The target is a tail fiber protein.

Target sequence: MAQISITRALAEVKSLNDRIEKATRQAVFATVTVGGKTTNGQDLQTATNQLKANLQSVQDLIARRQAVKTAIIRSNAVATVTINGKTLTVAEAIERKGSIDKERALMSVLQTQLGQVRSVVERNNVQMQGRIDTMLQAAVGKERKATEEELEAISKPYTASNVTAPLDPNGLEAVILKMEADINGFLFEVDFALSEANAKTLIEA

Starting minibinder sequence: SNDKNGEFYKYIRFLRRRYRGASRSIRRDVDQMFRIYDRIDDAADRAGSELTDAEYNREFDRAIDEFERVEARVLRQ

Co-folded model of the target and the binder:
Amino acid sequence: MAQISITRALAEVKSLNDRIEKATRQAVFATVTVGGKTTNGQDLQTATNQLKANLQSVQDLIARRQAVKTAIIRSNAVATVTINGKTLTVAEAIERKGSIDKERALMSVLQTQLGQVRSVVERNNVQMQGRIDTMLQAAVGKERKATEEELEAISKPYTASNVTAPLDPNGLEAVILKMEADINGFLFEVDFALSEANAKTLIEA
Amino acid sequence: SNDKNGEFYKYIRFLRRRYRGASRSIRRDVDQMFRIYDRIDDAADRAGSELTDAEYNREFDRAIDEFERVEARVLRQ
Repeated sequence: MAQISITRALAEVKSLNDRIEKATRQAVFATVTVGGKTTNGQDLQTATNQLKANLQSVQDLIARRQAVKTAIIRSNAVATVTINGKTLTVAEAIERKGSIDKERALMSVLQTQLGQVRSVVERNNVQMQGRIDTMLQAAVGKERKATEEELEAISKPYTASNVTAPLDPNGLEAVILKMEADINGFLFEVDFALSEANAKTLIEA
Repeated sequence: SNDKNGEFYKYIRFLRRRYRGASRSIRRDVDQMFRIYDRIDDAADRAGSELTDAEYNREFDRAIDEFERVEARVLRQ
């Protein structure tokens, strides 16, 4: 086993994937004989040895790939990066990166619901004010201004029973802003932090 | 076979994005990383047919040694 960077290990995994796929598709692992002879003129013992070597070679490539990938996984569990002022293991950073779509999906729904709530509140209260204005006009007529006492006597009890207000105990505007800042700060740094860690971290593989 | 969804290729592509605004020298180094990737991909395609395992290993080691030298220059920025 040798010490190699994670970057070199990733290149080896790429190459092993290609070699395994090619060999699996193209290598011969069994054939036939006719009258005790090969059908292509090859010496029987040579053909036998080649069939055995072909299978062993692919199995060795698969075992090597597993060993390299396992070494990367073990390193990721202990090596650390600092992202947005917080220290994570490499594994934790990769996991958060892979689950970021769940965080975005929640943020999108929060934005939609907050917008809908604000729209309903605005629309309903404009309509309520229109009804108050109609009630005032019916009580005092168009030709004079309602006094402050007349305005309060009609609008205050009606508003108390008819005003629309948001029910937002979580404070979604602040939650959304924080989520956006955290997600953007993480995504801004994560790929560079992981790349730097991969170039500098050595593993036994 | 050219796996552009693999982690090694994605890393090089990230470096191209990261250093888009860097000097011409650094951008040329990142372009060289893609050429080295192509050399590794070509060697993997030839392994087991045109190349013995030993020949393949030598070509892979040469290519990745060069990649690491170029990488060190890029990351020093």

All structures and binding outcomes here are predictions from modelled interfaces, not measurements.

## Position 37

Tyr37Leu, in the binder's second helix, was predicted to bind far more weakly than the starting design, which served as the first reference. The tyrosine had rested against target Lys14, and with leucine the complex could not be modelled reliably. A broad ring may support the long lysine side chain better than a short, branched group can.

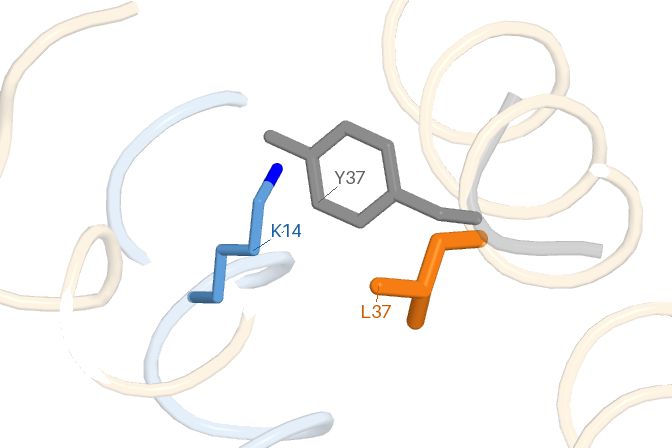
Tyr37Leu beside target Lys14, with the old side chain gray, the new one orange and target residues blue. These views use one predicted model apiece and draw its polar contacts as dashes; some don't hold up in repeat predictions, and the text doesn't count them.

## Position 8

With Phe8Leu in the first helix, predicted affinity fell sharply. Phenylalanine had covered target Leu10 and Ala11, whereas leucine reached only Ala11. Binder Tyr11 and Phe14 also lost contact with target Thr7 and Ser195, respectively, and binder Ser1 lost its hydrogen bond to target Asp18. Leucine was probably too small for this hydrophobic patch.

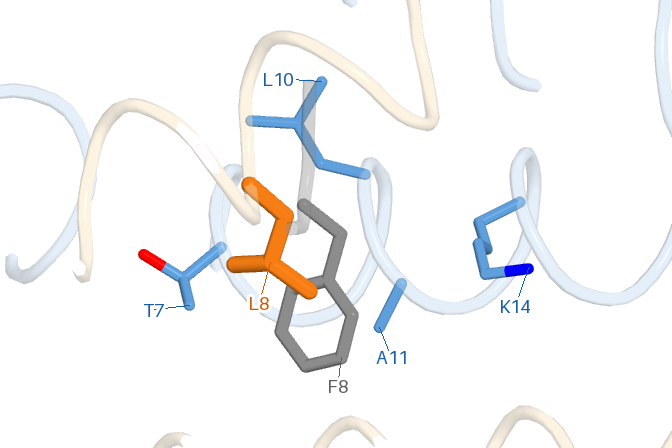
Phe8Leu with target Thr7, Leu10, Ala11 and Lys14.

## Position 41

Asp41Glu, in the second helix, was expected to reduce affinity greatly. The aspartate had lain against target Lys14 and formed a salt bridge with it, despite the like charge of target Asp18 nearby. The variant gave no dependable binding arrangement. Since the charge was unchanged, the extra length may have misplaced the carboxylate between these oppositely charged neighbours.

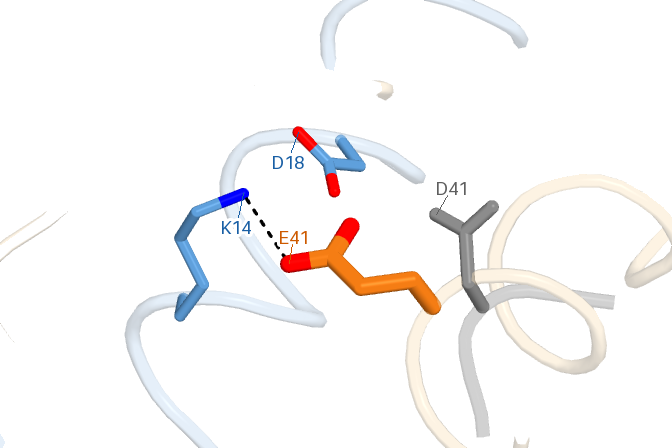
Asp41Glu with target Lys14 and Asp18.

## Position 56

The modelled interaction got weaker with Tyr56Glu in the third helix. Like tyrosine, glutamate hydrogen-bonded to target Ser15 and lay against Arg19. Elsewhere, binder Asn57 gained a hydrogen bond to Arg19, while binder Ser1 lost its backbone bond to target Lys14. The similar contacts leave the cause uncertain, but a flexible acid may pack against arginine less well than a flat ring.

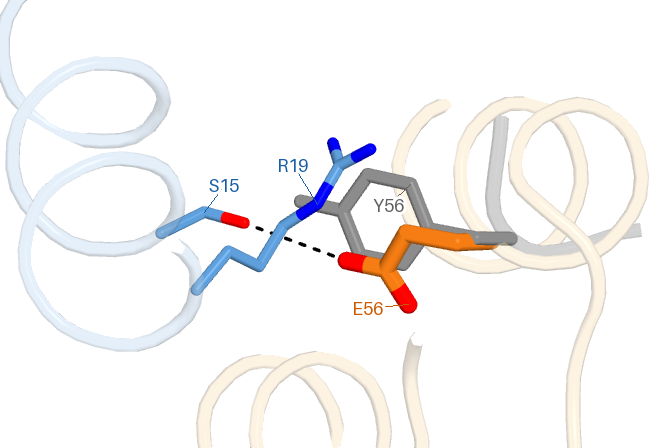
Tyr56Glu with target Ser15 and Arg19.

## Position 18

Arg18Ser, in the first helix, left predicted affinity about the same. Arginine had only grazed target Phe192, and serine made no lasting contact, suggesting that this position contributed little. Binder Tyr37 gained a hydrogen bond to target Lys14, but the substitution was not kept.

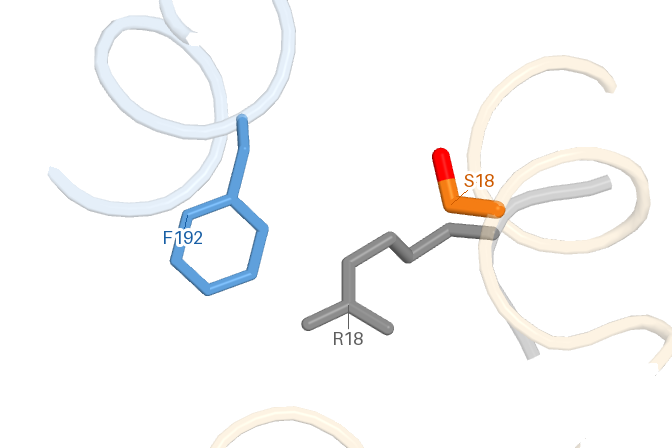
Arg18Ser near target Phe192.

## Position 60

Predicted affinity decreased steeply with Phe60Gln. From the third helix, the phenyl ring had spread over target Ala11, Glu12 and Ser15, and with glutamine the binder's placement became uncertain. A small residue such as alanine leaves room on a helix surface for a ring, which a flexible polar amide probably could not replace.

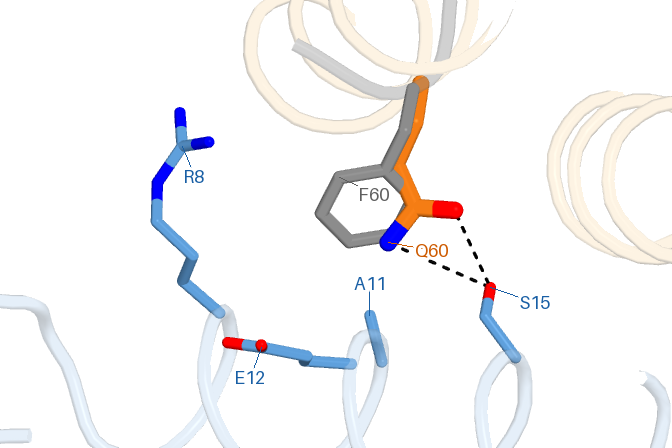
Phe60Gln with target Arg8, Ala11, Glu12 and Ser15.

## Position 57

Asn57Glu, also in the third helix, made no appreciable difference to predicted binding. Asparagine had brushed target Arg19, but glutamate formed no persistent contact, so the nearby positive charge did not yield a salt bridge. Binder Ser1 exchanged its bond to target Lys14 for one to Glu21. The starting design remained the reference.

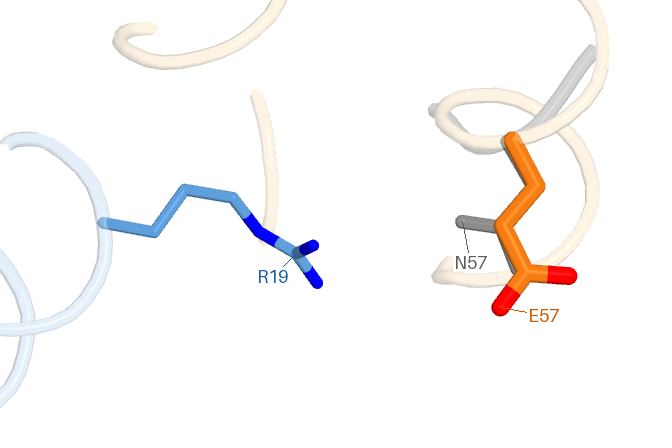
Asn57Glu near target Arg19.

## Position 61

The Asp61Glu variant was predicted to bind more weakly. Both acids formed a salt bridge from the third helix to target Arg8, so the contacts do not explain the decline. Possibly the longer side chain lost more freedom in making the same pairing.

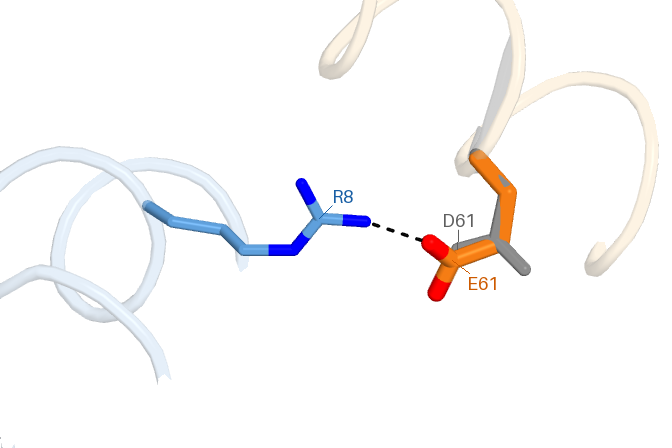
Asp61Glu with target Arg8.

## Position 56 revisited

With Tyr56Phe, predicted affinity rose, and this variant became the reference. Removing the hydroxyl ended the hydrogen bond to target Ser15 but preserved the packing against Arg19. Binder Ser1 also lost its bonds to target Lys14 and Asp18, and binder Glu71 its packing against target Thr7. These losses cannot account for a gain, but the comparison with glutamate suggests that the ring mattered more than the Ser15 bond.

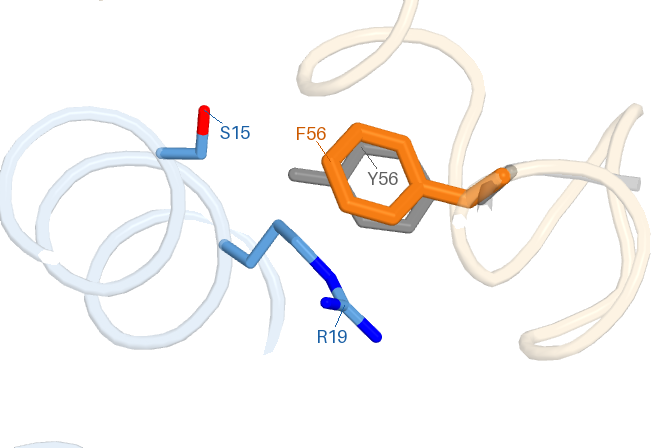
Tyr56Phe with target Ser15 and Arg19.

## Position 60 revisited

Phe60Met made the modelled interaction much weaker than that of the Phe56 reference. The ring had covered target Ala11 and Glu12, whereas methionine lay against Ser15 and the binder shifted on the target. Binder Tyr11 lost contact with target Thr7, and the salt bridge from binder Asp53 to target Arg19 broke. Together with the glutamine result, this pointed to a need for a rigid, flat side chain rather than hydrophobicity alone.

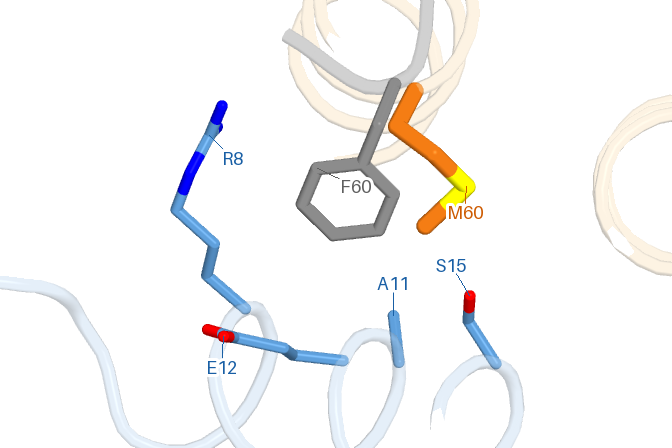
Phe60Met with target Arg8, Ala11, Glu12 and Ser15.

## Another residue at position 56

Phe56His was expected to enhance affinity and was carried forward into the new reference. Histidine retained the packing against target Arg19 and added hydrogen bonds to both Ser15 and Arg19. Binder Tyr37 gained a hydrogen bond to target Lys14, and binder Ile40 came to rest against that lysine. The imidazole seemed to combine a flat face with polar atoms better placed than those of tyrosine or glutamate.

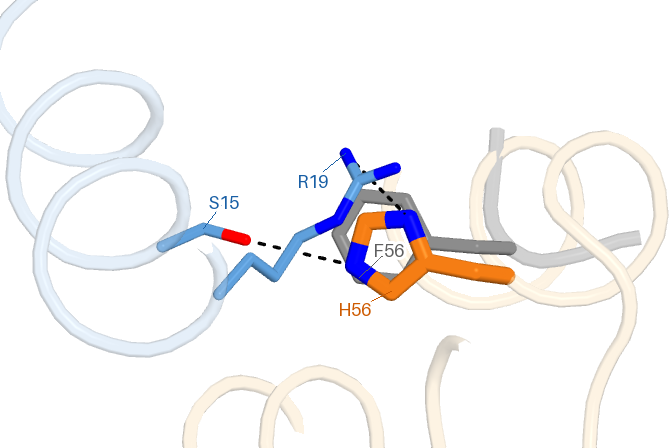
Phe56His with target Ser15 and Arg19.

## Position 7

Predicted affinity held roughly steady with Glu7Asp in the first helix, so the reference kept glutamate. That side chain had leaned on target Leu10, which the shorter aspartate only skimmed. Binder Glu68 gained a hydrogen bond to target Ser5, while binder Phe14 lost contact with target Ser195. These changes were apparently minor or offset one another.

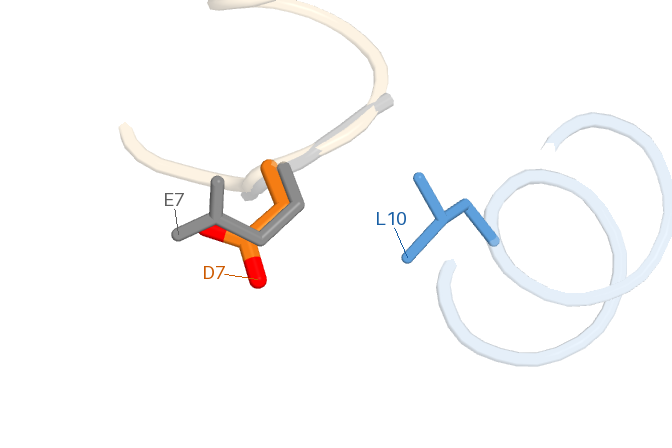
Glu7Asp beside target Leu10.

## Position 64

Ile64Met, in the third helix, was predicted to bind more tightly and joined His56 in the reference. Both side chains contacted target Arg8 and Ala11. Binder Phe8 gained contact with target Thr7 as binder Phe67 lost it, and binder Tyr37 lost its hydrogen bond to target Lys14. The contacts offer no clear cause, though unbranched methionine may have moulded better to Ala11 and the nonpolar stem of Arg8.

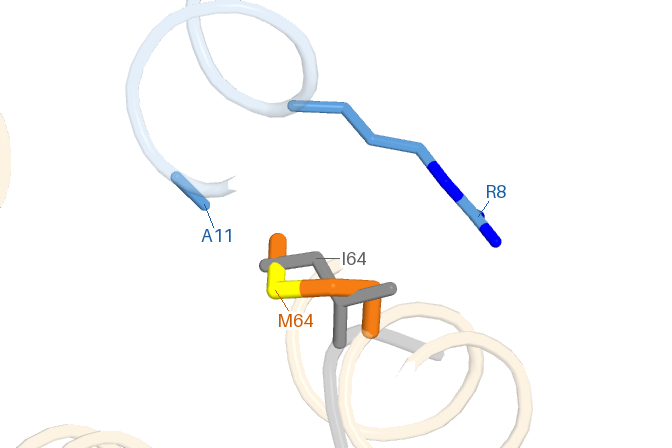
Ile64Met with target Arg8 and Ala11.

## Position 68

Glu68Tyr, further along the third helix, caused a large fall in predicted affinity. Glutamate had formed a salt bridge with target Arg8, while tyrosine found no stable partner. Binder Asp65 lost its own bridge to Arg8, and binder Phe8 lost contact with target Thr7. The acids around this arginine probably held it in place cooperatively.

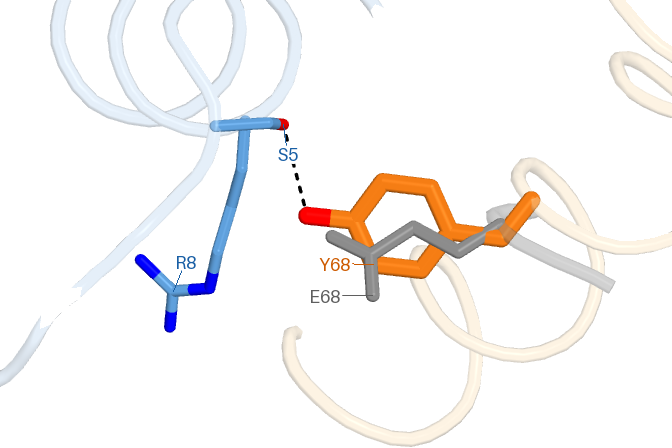
Glu68Tyr with target Ser5 and Arg8.

## Position 19

With Tyr19Trp in the first helix, the modelled interaction was essentially unchanged, and the substitution was not adopted. Either ring made only glancing contact with target Phe192, so the added bulk probably buried little extra surface. Binder Ser1 regained its backbone hydrogen bond to target Lys14, with no evident benefit.

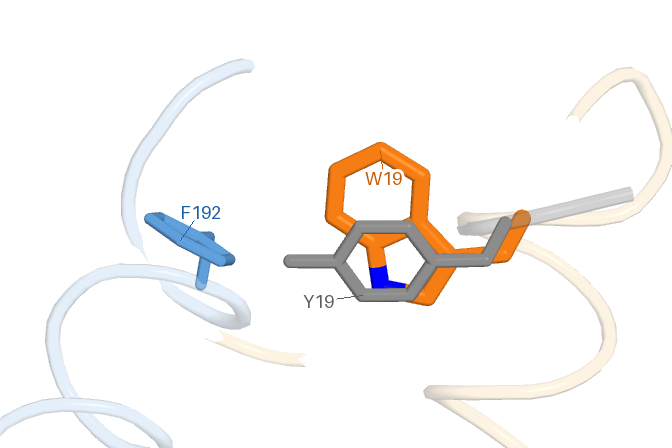
Tyr19Trp near target Phe192.

## The resulting design

The best design carried Tyr56His, reached by way of phenylalanine, and Ile64Met. It was predicted to bind far more tightly than the starting design, with a confidently modelled interface.

Final sequence: SNDKNGEFYKYIRFLRRRYRGASRSIRRDVDQMFRIYDRIDDAADRAGSELTDAEHNREFDRAMDEFERVEARVLRQ

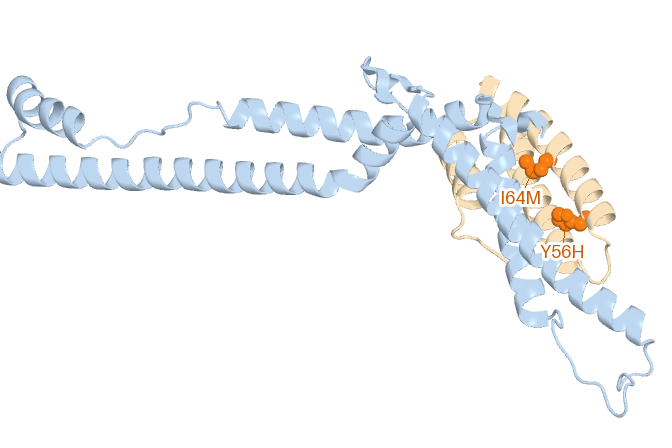
The whole final complex, with the target pale blue, the binder pale orange and the side chains that differ from the start as orange spheres.

## What the target wants from a binder

The predictions favored aromatic rings along the target helix running from Thr7 to Arg19: binder Phe8 over Leu10 and Ala11, Phe60 over Ala11, Glu12 and Ser15, and Tyr37 against Lys14. Binder position 56 did best with a small polar ring that could both pack and hydrogen-bond, and position 64 with flexible, hydrophobic methionine. Binder Tyr11 and Phe14 extended the interface to the target helix bearing Ser195, but were not varied.

The target's basic residues were met by acids: Arg8 by binder Asp61, Asp65 and Glu68, Lys14 by Asp41, and Arg19 by Asp53. Target Lys22 was held by hydrogen bonds from the end of the binder's second helix and the following loop.

The predictions argued against replacing the rings at 8, 37, 56 and 60 with non-aromatic side chains, lengthening the aspartates at 41 and 61, or giving up the charge at 68. The substitutions tried at peripheral positions 7, 18, 19 and 57 made little difference to predicted affinity.